Mutations in a minibinder against a bacterial ferredoxin

The starting design is a 67-residue minibinder that lays two helices against a bacterial ferredoxin. All structures and binding outcomes here are computed, and none has been measured.

Target sequence: MPSITFVHPDGRAQRIDGGDGESAMQAATRHDVNGILAECGGNAMCATCHVYVDEDWLARLPAMGDDEDALLDGAAAERRANSRLSCQIKLAADLDGLVLNLPDRQL

Starting design: NRRLLREVIRRIRISYRVFLRKVNRFRREIERNPGRSAADNVREFRQMLDAFLSFARSQIREYLRNQ

Binder helix 1 runs along an acidic, helical stretch of the target, with Ile14 and Val18 against target Leu71, and Arg21, Lys22 and Arg25 gathered around target Asp67. Helix 2 covers target loop residues between Glu39 and Thr48 and reaches target Leu107. Both helices touch target Met45. Each mutant is compared with its parent, the best design so far.

R11E changes a helix 1 arginine that lies against target Gly74 and Ala76. The predicted interaction loses strength against the parent, which stays. Glu11 keeps only the contact with target Gly74, and its charge may be unwelcome on this acidic target.

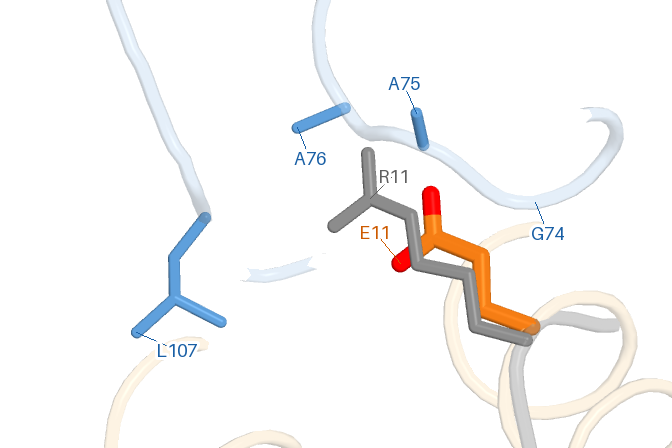
R11E beside target Gly74 and Ala76, with the old side chain in gray, the new one in orange and target residues in blue. Only one of the repeated predictions is pictured each time, with dashes for its possible hydrogen bonds; some don't hold up in repeat predictions, and the text doesn't count them.

F19R replaces the helix 1 ring that rests on target Met45. The modelled complex binds far less tightly than the parent, and the mutation is dropped. Arg19 still reaches the methionine, but a flexible, charged side chain probably covers it poorly.

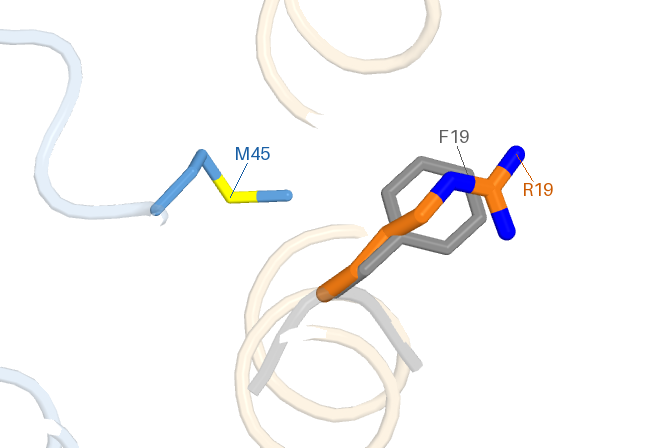
F19R next to target Met45.

R25S/A51L changes an arginine salt-bridged to target Asp67 and a helix 2 alanine tucked against target Cys40, Asn43 and Met45. The mutant is predicted to lose a great deal of affinity and is set aside. Ser25 has no stable partner. Leu51 keeps the alanine's neighbours, but binder Met48, Ser54 and Phe55 lose contacts with target Met45, Glu39 and Thr48, respectively. The bulkier leucine may be levering helix 2 away.

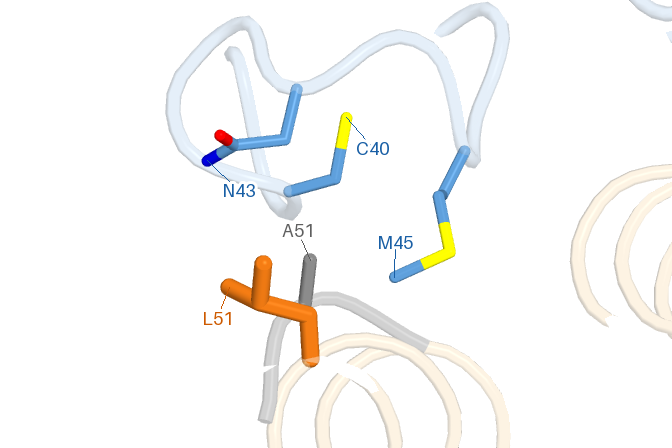
A51L among target Cys40, Asn43 and Met45.

R25N changes only the arginine paired with target Asp67. The binder's predicted hold is about unchanged, and the parent stays. Asn25 makes no lasting contact, so this salt bridge seems dispensable, which points to Leu51 as the likelier problem in the previous mutant.

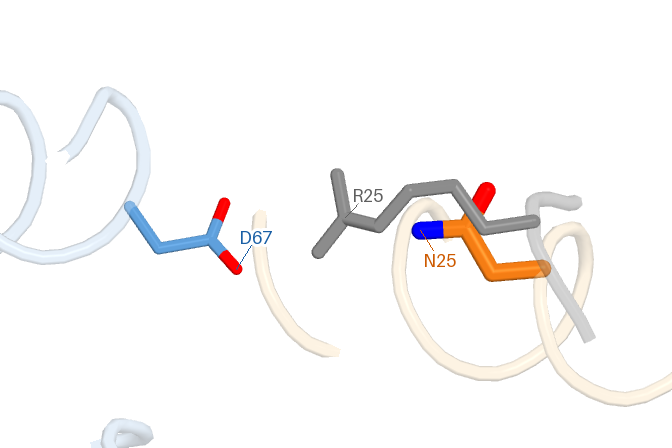
R25N near target Asp67.

S15W/S54H replaces two serines that hydrogen-bond to the target backbone, Ser15 of helix 1 at target Met45 and Ser54 of helix 2 at target Glu39. The computed interaction is far weaker than the parent's, and neither mutation is kept. Trp15 meets target Ala47, Leu71 and Gly74, and His54 leans on target Glu39, but both hydrogen bonds vanish. Binder Ile14, Ala51 and Arg61 also lose contacts, suggesting that the added bulk disturbs both helices.

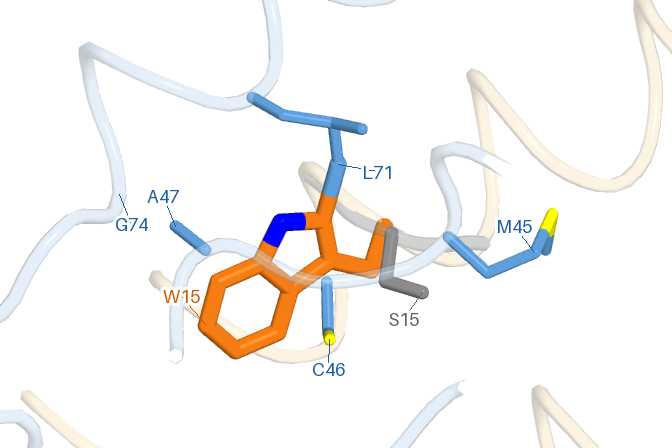
S15W with target Met45, Ala47, Leu71 and Gly74.

K22Q/S58L changes a helix 1 lysine that touches target Ala44 and Met45 and pairs with target Asp67, plus a helix 2 serine against target Glu39. The complex is predicted to bind more tightly, and this mutant becomes the parent. Gln22 hydrogen-bonds to the backbone of target Asn43 and Ala44 as well as to target Asp67, while Leu58 spans target Glu39 and Leu107. Tying loop to helix and adding nonpolar cover may both help. Together they appear to outweigh the loss of binder Met48's packing, Ser54's backbone hydrogen bond and Arg61's salt bridge to target Glu39.

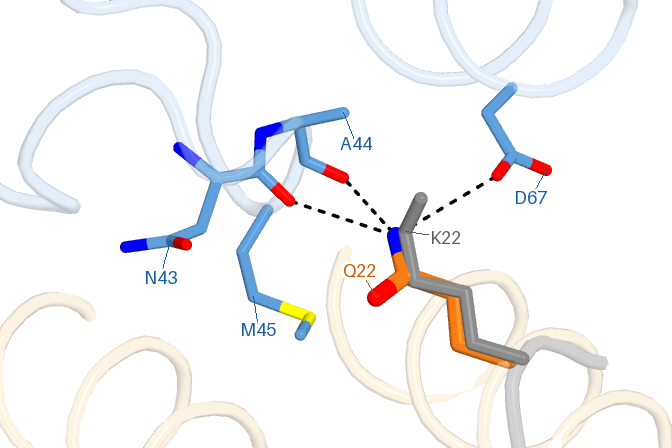
K22Q with target Asn43, Ala44, Met45 and Asp67.

V42E/Q47E alters helix 2 at a valine with no regular target contact and a glutamine that lies against target Asn43 and hydrogen-bonds to it. The mutant roughly keeps its predicted affinity and is not carried forward. Neither glutamate settles on the target, so the glutamine's contact probably adds little.

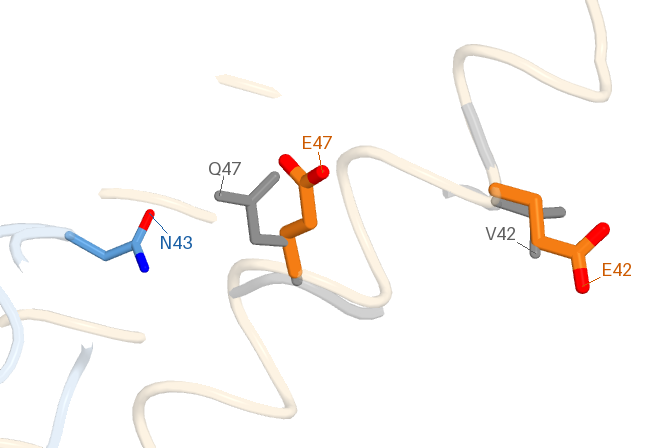
Q47E and V42E, shown with target Asn43.

R21Y replaces a helix 1 arginine that forms a salt bridge with target Asp67. The modelled hold loosens, and the parent stays. Tyr21 only grazes the aspartate and cannot complement its charge. This salt bridge appears to matter more than the one from binder Arg25.

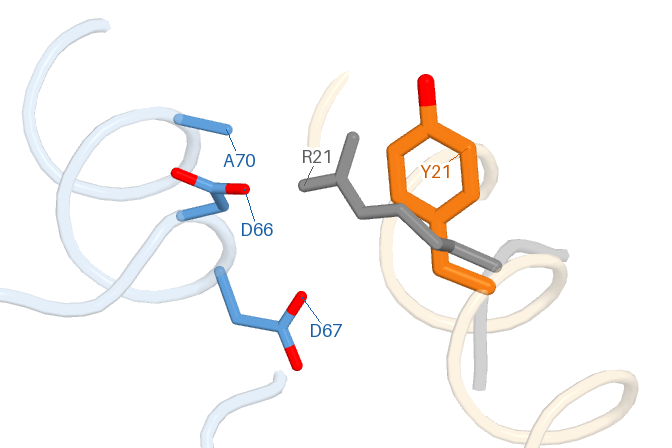
R21Y beside target Asp66, Asp67 and Ala70.

R11L/F19Y changes the ring on target Met45 and the arginine on target Gly74 and Ala76, which in this parent also sits near the like charge of target Arg105. The predicted interaction keeps about the strength of the parent, which is retained. Leu11 touches target Gly74, Tyr19 stays on the methionine, and binder Ser54 regains its bond to the backbone of target Glu39. Tyrosine likely preserves the aromatic cover, while leucine may trade some contact for less repulsion, though the mutations could also offset each other.

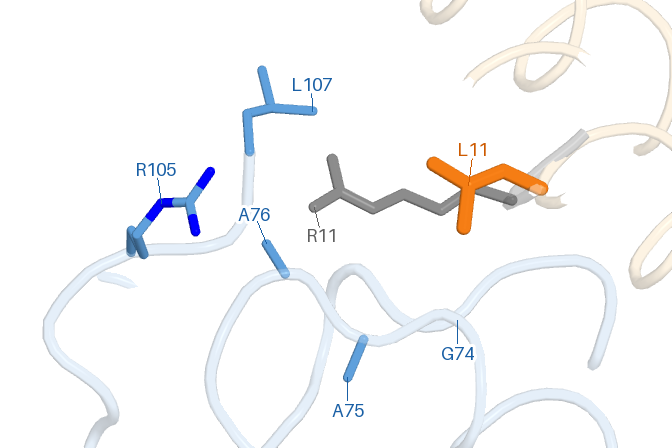
R11L near target Gly74, Ala76 and Arg105.

V18R replaces the helix 1 valine seated on target Asp67 and Leu71. The complex is expected to bind far less tightly than the parent, and the mutation is rejected. There is no reliable pose from which to read new contacts. Arginine is plausibly too large for this site, despite the acids nearby.

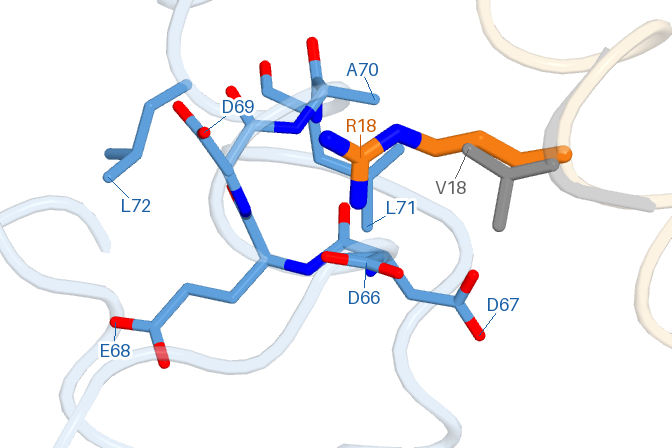
V18R laid onto the parent's pose, beside target Asp67, Ala70 and Leu71.

R11S/Q47P changes the arginine against target Gly74 and Ala76 and the glutamine bonded to target Asn43. The mutant loses predicted affinity, so the parent stands. Ser11 scarcely reaches target Gly74, and Pro47 just brushes target Asn43. Serine may be too short and proline may distort helix 2, but their effects cannot be separated.

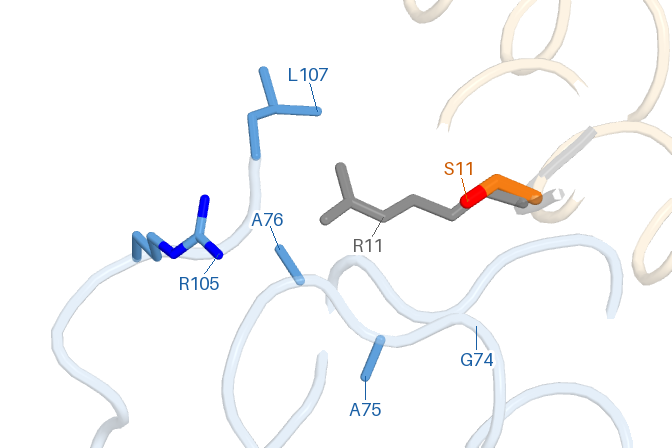
R11S near target Gly74, Ala76 and Arg105.

F19Q again replaces the ring on target Met45. The computed hold loosens sharply, and Phe19 is retained. Gln19 still touches the methionine, while binder Gln47 lets go of target Asn43. With arginine and glutamine both costly and tyrosine apparently tolerated, the position seems to need an aromatic face.

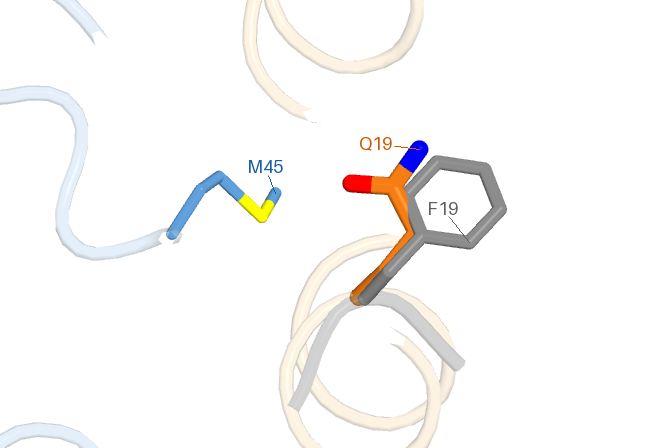
F19Q next to target Met45.

E62H changes a glutamate late in helix 2 that rests on target Leu107. The predicted interaction gains strength, and the mutant becomes the parent. His62 touches the same leucine, so the contacts alone do not explain the gain. A largely neutral ring may suit that nonpolar neighbour better than a carboxylate does.

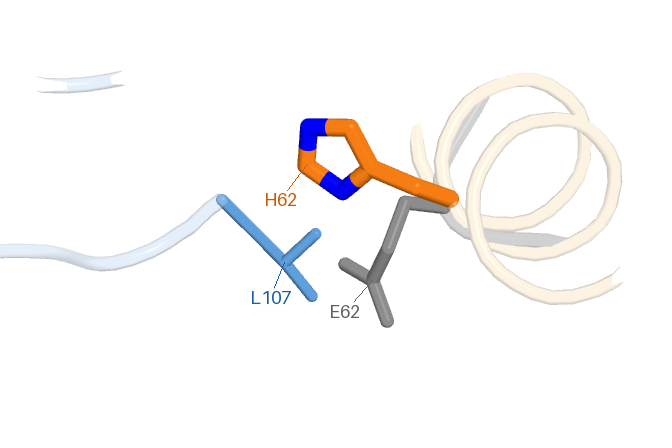
E62H next to target Leu107.

F55I replaces the helix 2 ring lying on target Cys46 and Thr48. The modelled complex binds about as tightly as the parent, which stays. Ile55 keeps target Cys46 and exchanges target Thr48 for Glu39, whose backbone again bonds to binder Ser54. These shifts may roughly cancel.

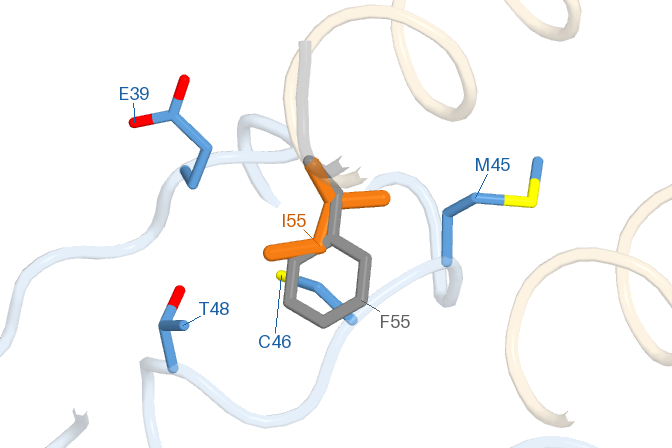
F55I with target Glu39, Cys46 and Thr48.

S54Q changes a serine that, in this parent, hydrogen-bonds to target Glu39. The mutant is predicted to lose affinity and is dropped. Gln54 makes only glancing contact with target Glu39 and Cys40, probably because it is too long to place its polar group where the hydroxyl sits.

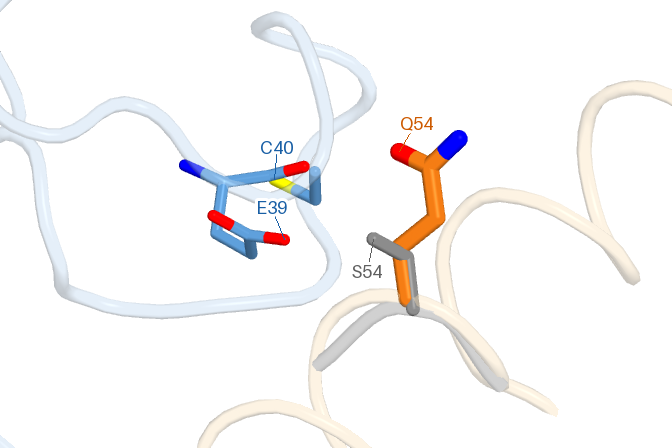
S54Q beside target Glu39 and Cys40.

M48K/F55Y changes a helix 2 methionine that only skims target Met45 and the ring on target Cys46 and Thr48. The predicted hold tightens, and both mutations are kept. Lys48 and Tyr55 make the same contacts as the residues they replace, leaving the gain unexplained. Extra positive charge near an acidic target could help, as could a hydroxyl beside the loop, but neither is tested alone.

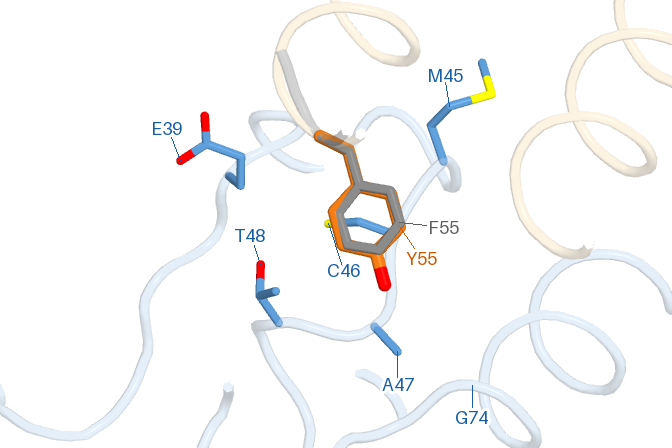
F55Y with target Glu39, Met45, Cys46 and Thr48.

The best design overall carries K22Q/M48K/F55Y/S58L/E62H and is predicted to bind far more strongly than the start.

Final design: NRRLLREVIRRIRISYRVFLRQVNRFRREIERNPGRSAADNVREFRQKLDAFLSYARLQIRHYLRNQ

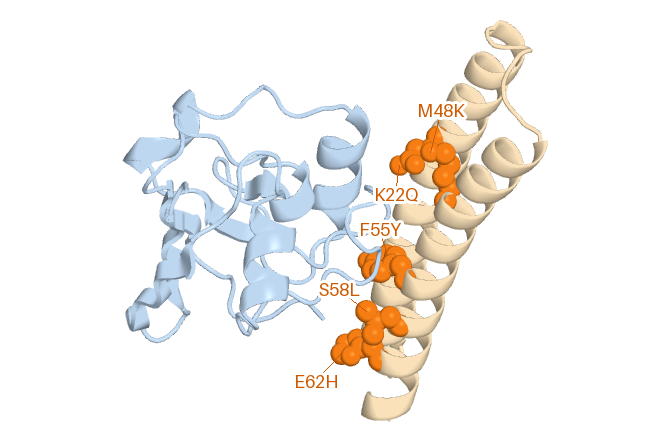
The final complex, with the target in pale blue, the binder in pale orange and side chains that differ from the start as orange spheres.

On binder helix 1, the predictions favor a compact nonpolar residue at 18 against target Leu71, an aromatic ring at 19 over target Met45, and arginine at 21 for target Asp67. Glutamine at 22, linking that aspartate to the target loop backbone, is favored together with leucine at 58 on helix 2. They also favor a short hydrogen-bonding residue at 54 for target Glu39, histidine over glutamate at 62 beside target Leu107, and a sizeable hydrophobic side chain at 55 on target Cys46, best as tyrosine paired with lysine at 48. Small residues at 15 and 51 look safest, though that evidence comes from double mutants. Binder positions 25, 42 and 47 appear more forgiving, with proline at 47 a possible exception. The predictions argue against glutamate at 11, arginine at 18, a polar chain in place of the ring at 19, and added bulk where the helices lie close to the target's loops.